Interviewer: The target is plastocyanin from Betaproteobacteria, possibly just one domain of it.

Target sequence: MRPLSRVSPRHLVRRLVAAGCTALSVVWAPNLPAQDRAVTTIDSDGVQRIAIVGGSYFFRPDRILAKAGQPLHLIVRMEEGIVPHRFVLDGPDGKPVADIELATTPKTVQIDLPPGRYSYTCPNRLLMFKSHRERGMSGTLEIRN

Starting binder: MSERFAGPFEELHELFEQLEQLRERMFRNPEARRDRRRYERILRRFERRLRQLERQRGRMNRGDRDILRVFQRLYRAHRRAFARYLRRAAQ

Designer: Every structure and binding effect here is a computational prediction, not a measurement.

Interviewer: The first candidate has F9→L and E24→D. Binder F9 grazes target F129, while E24 lies against target G55 and S56, hydrogen-bonding to the S56 backbone. Does it gain or lose affinity?

Designer: It loses predicted affinity. L9 still grazes F129, but D24 gives up those loop contacts and stays near the target's negative E79. Aspartate may be too short, though the mutations aren't separated.

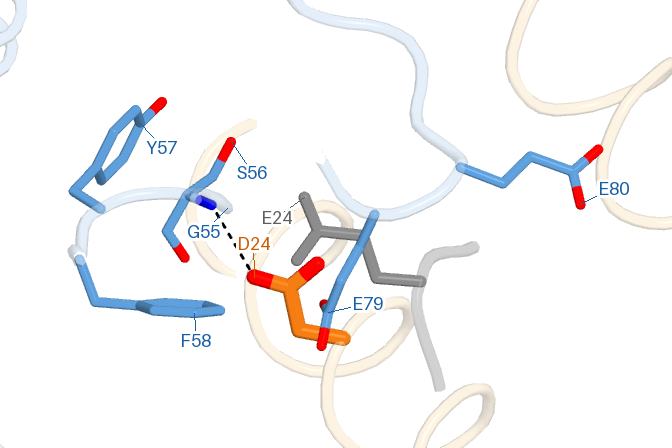
E24→D near target G55, S56 and E79, with the old side chain gray, the new one orange and target residues blue. Throughout, dashed lines are the polar contacts of just the one model drawn; only those that persist from model to model count as bonds in the text.

Interviewer: Binder E20 rests on target I82 and V83. Does E20→M bind more or less avidly?

Designer: Far less avidly, by prediction. No reliable pose emerges, so contacts can't explain it, but neighboring hydrophobic residues evidently don't guarantee that methionine fits.

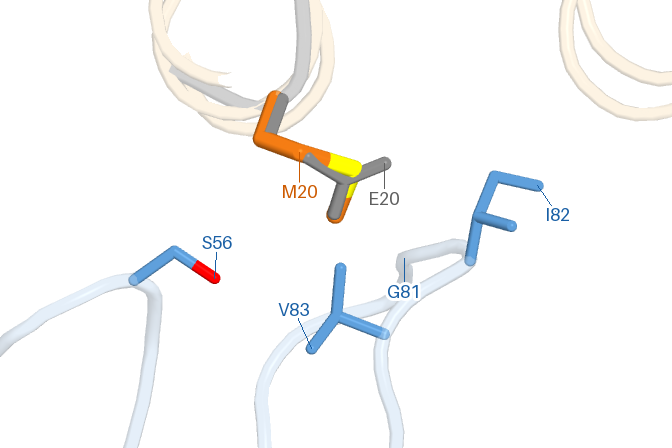
E20→M overlaid on the parent's pose, near target I82 and V83.

Interviewer: How does I67→W with F71→M look? Binder I67 touches target L127 and M128, and F71 touches L127 and F129.

Designer: Very poor: predicted binding deteriorates sharply, with no dependable pose. Adding bulk and removing a ring may spoil the fit to this hydrophobic loop.

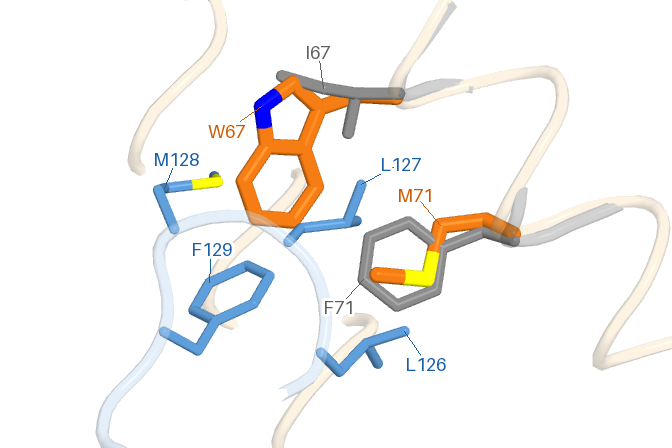
I67→W and F71→M overlaid on the parent's pose, beside target L126 through F129.

Interviewer: Next come E10→D and F16→T. Binder E10 brushes target F129, and F16 lies on V83 and L126. Any gain or loss?

Designer: Neither, in the prediction. D10 still brushes F129, T16 has no lasting contact, and the binder shifts. That rearrangement may compensate for the missing ring.

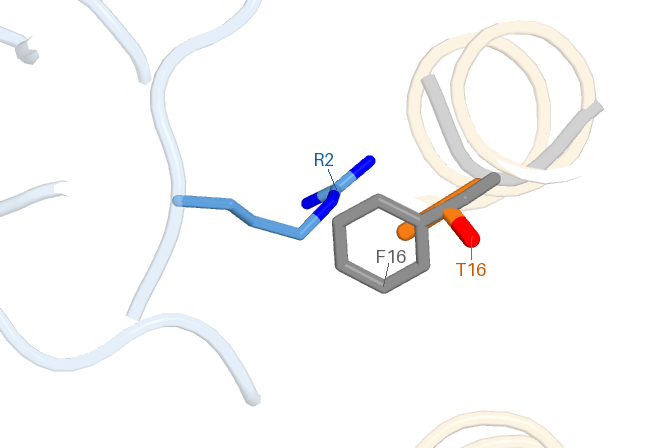
F16→T with the parent overlaid on the new pose, near target R2.

Interviewer: Binder Q21 only skims target S56. Is Q21→M more or less avid?

Designer: About equally avid, as modelled. M21 finds no steady partner, although binder R23 adds packing against target E80. We keep the starting design.

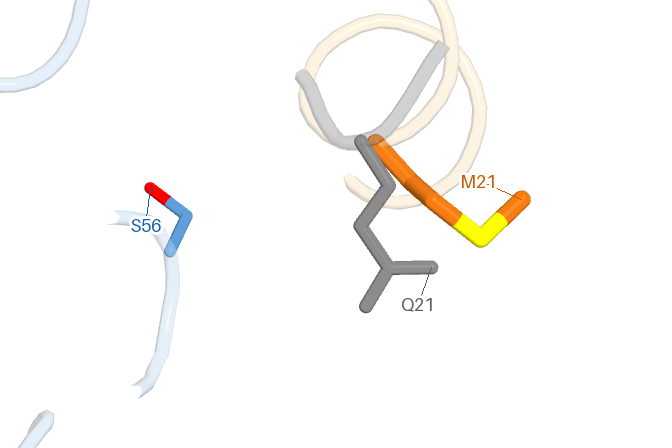
Q21→M beside target S56.

Interviewer: What about E20→N with R84→K? Binder E20 sits on target I82 and V83, and R84 has no steady contact.

Designer: Very promising: predicted binding improves greatly, and this becomes the parent. N20 keeps V83 and hydrogen-bonds to target Y57, while K84 stays unengaged. Binder Q21 now reaches Y57, H13 reaches L126, and E14 replaces E17 in a salt bridge to target R135, though F71 loses L127. A short neutral amide probably suits this partly hydrophobic site, but neither mutation is tested alone.

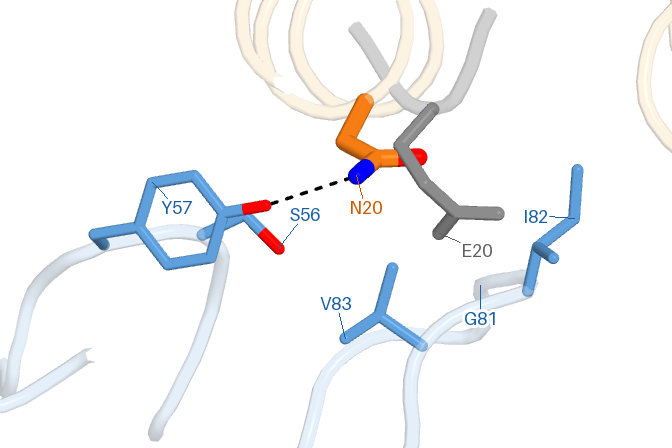
E20→N among target Y57, I82 and V83.

Interviewer: Now Q21→N and R28→N. Binder Q21 contacts target S56 and Y57, and R28 forms a salt bridge with E79, near target R60. Does affinity rise or fall?

Designer: Predicted affinity falls. The pose moves, with N21 hydrogen-bonding to the S56 backbone and N28 to E79. Those bonds may not replace the Y57 packing and the charge pair.

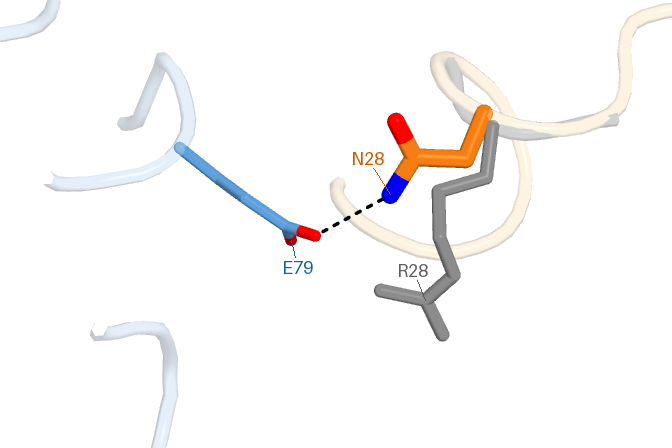
R28→N near target E79, with the parent overlaid on the new pose.

Interviewer: Binder F71 covers target L126 and F129, and L74 meets L126. How avidly does F71→M with L74→I bind?

Designer: Much less avidly, the prediction says. M71 retains only F129, I74 still meets L126, and binder Q21 loses Y57. Both replacements are hydrophobic, so shape probably matters here.

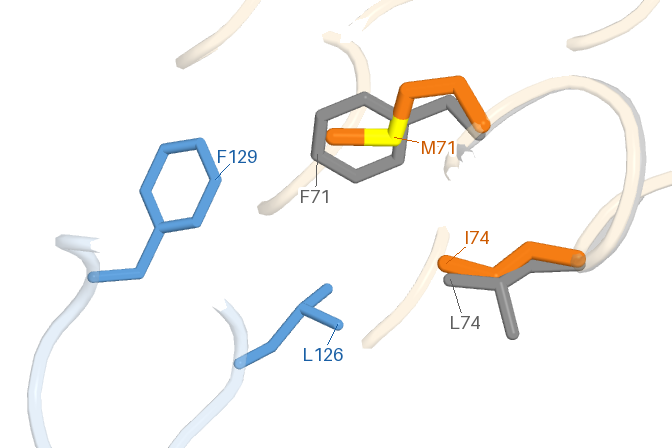
F71→M and L74→I against target L126 and F129.

Interviewer: How about E10→L with E24→K? Binder E10 rests on target F129, and E24 touches G55 and hydrogen-bonds to S56, close to E79.

Designer: Unremarkable, with predicted binding about unchanged. L10 only grazes F129, and K24 trades the G55 and S56 contacts for a salt bridge to E79. Turning repulsion into attraction may offset the loss.

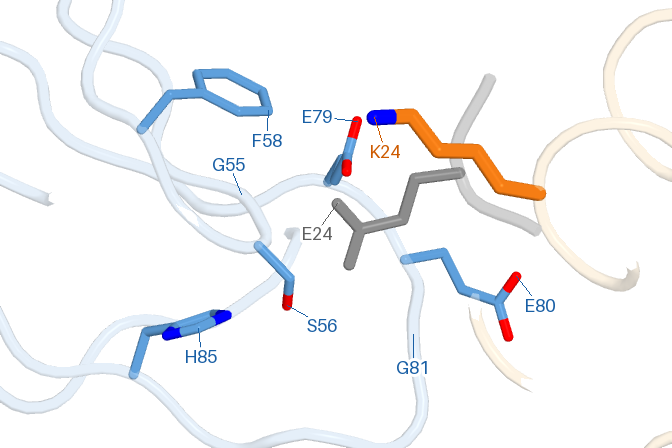
E24→K near target G55, S56 and E79.

Interviewer: Take E17→P and L74→E. Binder E17 hydrogen-bonds to target Y57 and touches R135, while L74 lies on L126. Gain or loss?

Designer: A large predicted loss, without a trustworthy pose. Proline could disrupt the first helix, and glutamate puts charge against a hydrophobic residue. Either might be enough.

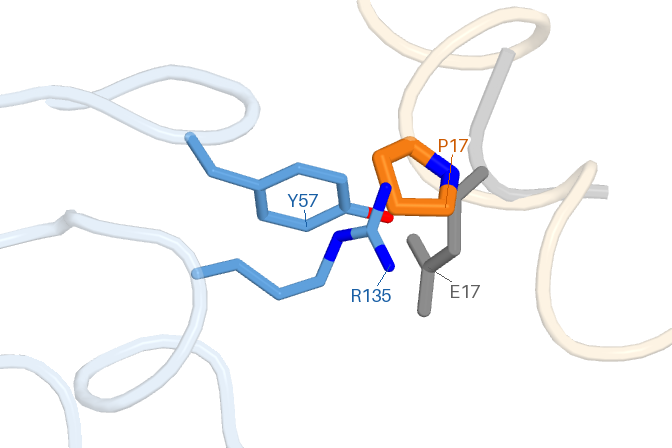
E17→P overlaid on the parent's pose, near target Y57 and R135.

Interviewer: And E24→D with L74→G, changing the binder's contacts with target G55, S56 and L126? More avid or less?

Designer: Far less avid, as computed. The binder shifts, D24 moves to target G81 and the I82 backbone, and G74 has no stable contact. Glycine removes the hydrophobic side chain and may also loosen the third helix.

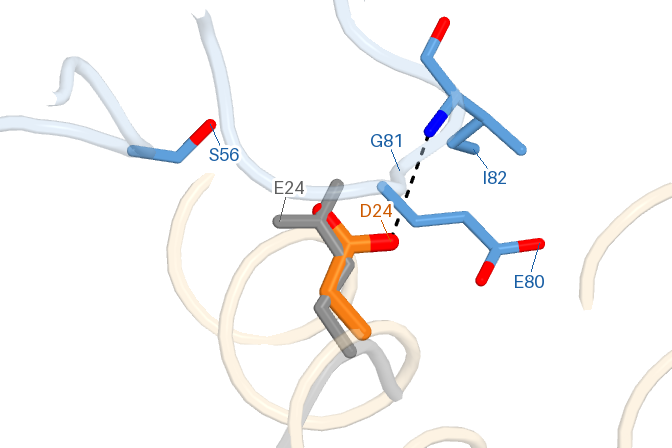
E24→D near target G81 and I82, with the parent overlaid on the new pose.

Interviewer: Binder F82 makes no consistent target contact. How does F82→Y look?

Designer: Predicted binding holds about level. Y82 makes none either, so the added hydroxyl seems to have little to offer.

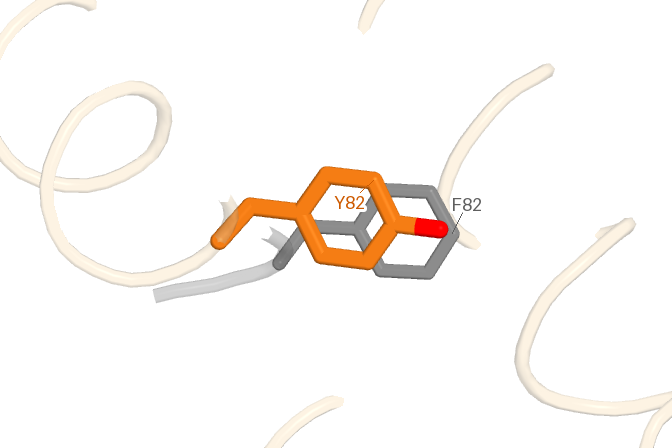
F82→Y, with no target residue close enough to draw.

Interviewer: Binder D35, in the second helix, forms a salt bridge with target R6. Does D35→A gain or lose affinity?

Designer: Neither, by prediction. A35 loses that contact, suggesting this bridge outside the main site contributes little.

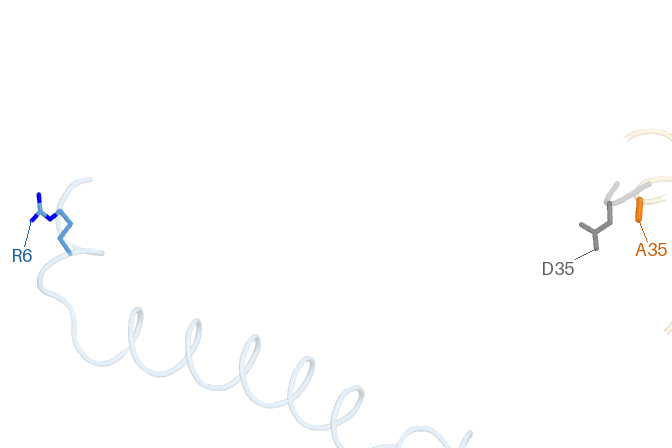
D35→A near target R6.

Interviewer: Q21→M returns, now with binder Q21 lying against target S56 and Y57. More or less avid than the parent?

Designer: More avid in the model, so it becomes the parent. M21 keeps both contacts, and binder E17 takes the R135 salt bridge back from E14 while losing its hydrogen bond to Y57. Methionine probably packs better on the tyrosine ring. In the starting design, where position 21 doesn't reach Y57, the same mutation is neutral.

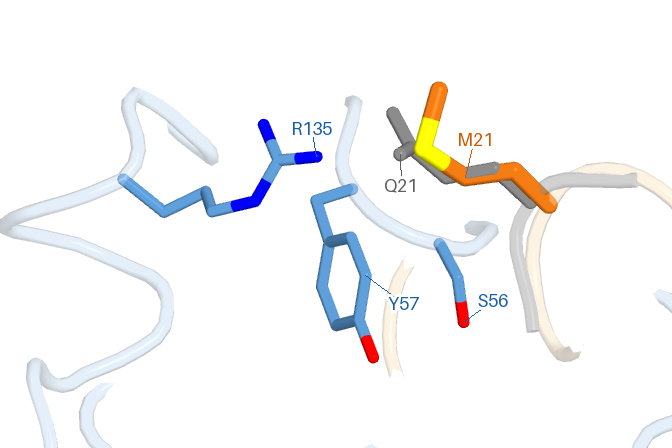
Q21→M near target S56, Y57 and R135.

Interviewer: What of N20→Q with D66→Y? Binder N20 hydrogen-bonds to target Y57 and touches V83, while D66 has no regular partner.

Designer: Very poor; predicted binding drops steeply. Q20 keeps V83 but loses the hydrogen bond, and binder M21 leaves Y57, although Y66 reaches target L127. Glutamine may be too long, like glutamate and methionine, but Y66 could share the blame.

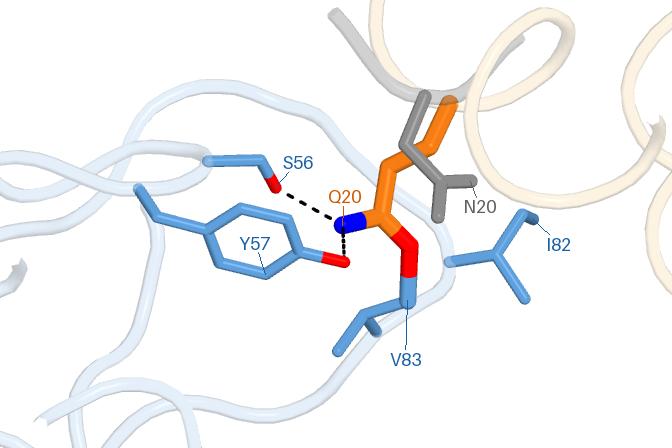
N20→Q near target Y57 and V83.

Interviewer: Next are R23→I and D66→R. Binder R23 has a salt bridge to target E80 and touches I82; D66 is unengaged. Does affinity go up or down?

Designer: Predicted affinity goes up, and this is the new parent. Neither new side chain holds a steady target contact, but binder R88 now pairs with E80, and E24 packs against E79. The benefit seems indirect, and I can't assign it to either mutation.

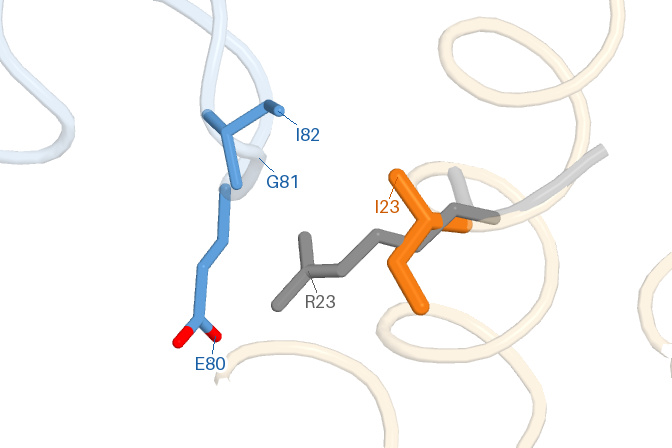
R23→I near target E80 and I82.

Interviewer: Binder F27 lies against target E80, which now also has a salt bridge to K84. Is F27→M with K84→M more or less avid?

Designer: About equally avid, as predicted. M27 keeps the contact, while M84 merely brushes E80. The lysine's bridge looks dispensable, perhaps because binder R88 can also serve E80.

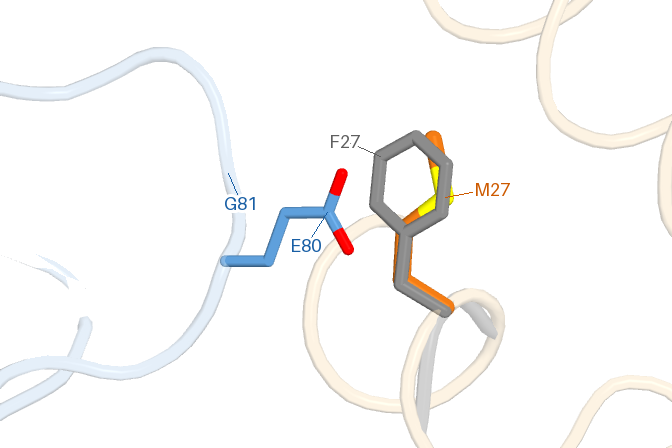
F27→M beside target E80 and G81.

Interviewer: How do F9→M and F27→V look? Binder F9 skims target F129, and F27 rests on E80.

Designer: Modelled binding hardly moves. M9 and V27 keep those same contacts, so neither position appears to need an aromatic ring.

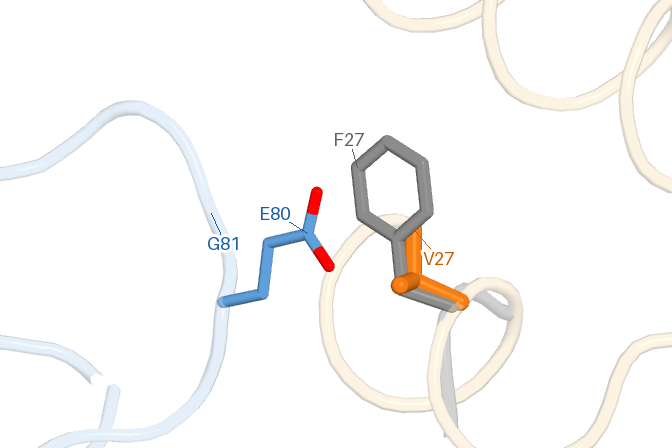
F27→V beside target E80 and G81.

Interviewer: Consider E17→Q and E24→L. Binder E17 touches target Y57 and forms a salt bridge with R135; E24 contacts G55 and E79 and hydrogen-bonds to S56. Gain or loss?

Designer: A large loss of predicted affinity. Q17 hydrogen-bonds to Y57 and touches R135, but without the charge pair. L24 retains only E79, and binder M21 loses S56 and Y57. Unlike lysine, leucine offers no salt bridge in exchange for S56, which may be part of the cost.

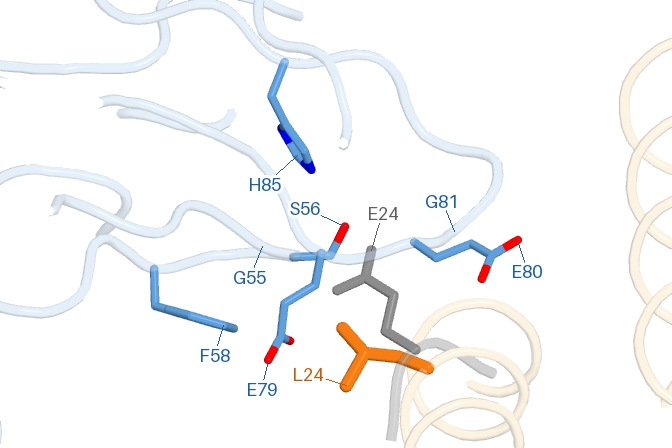
E24→L near target G55, S56 and E79.

Interviewer: Which design comes out best overall?

Designer: The one carrying E20→N, Q21→M, R23→I, D66→R and R84→K. It is predicted to bind far better than the start, with a confidently modelled interface.

Final binder: MSERFAGPFEELHELFEQLNMLIERMFRNPEARRDRRRYERILRRFERRLRQLERQRGRMNRGDRRILRVFQRLYRAHRRAFAKYLRRAAQ

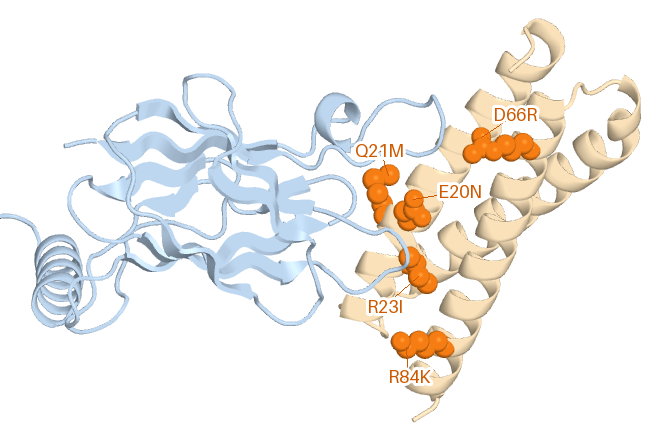
The final complex, with the target pale blue, the binder pale orange and side chains that differ from the start as orange spheres.

Interviewer: What does this target want from a binder?

Designer: Around target S56, Y57 and V83, the predictions favor a short amide at binder position 20, with methionine at 21 once it can reach the tyrosine. Nearby they favor E17 facing target R135, and a long charged residue at 24, either glutamate for S56 or lysine for E79.

On the target's hydrophobic loop, L126 through F129, they favor keeping binder I67, F71 and L74. At the acidic target pair E79 and E80, they favor positive partners such as R28 and R88, although the K84 bridge seems optional and binder positions 9, 27, 35 and 82 tolerate the changes tried.

They argue against longer side chains at 20, aspartate or leucine at 24, proline within the first helix, and reshaping, charging or removing the side chains on that hydrophobic loop. Most of those warnings come from paired mutations, so each residue's share remains uncertain.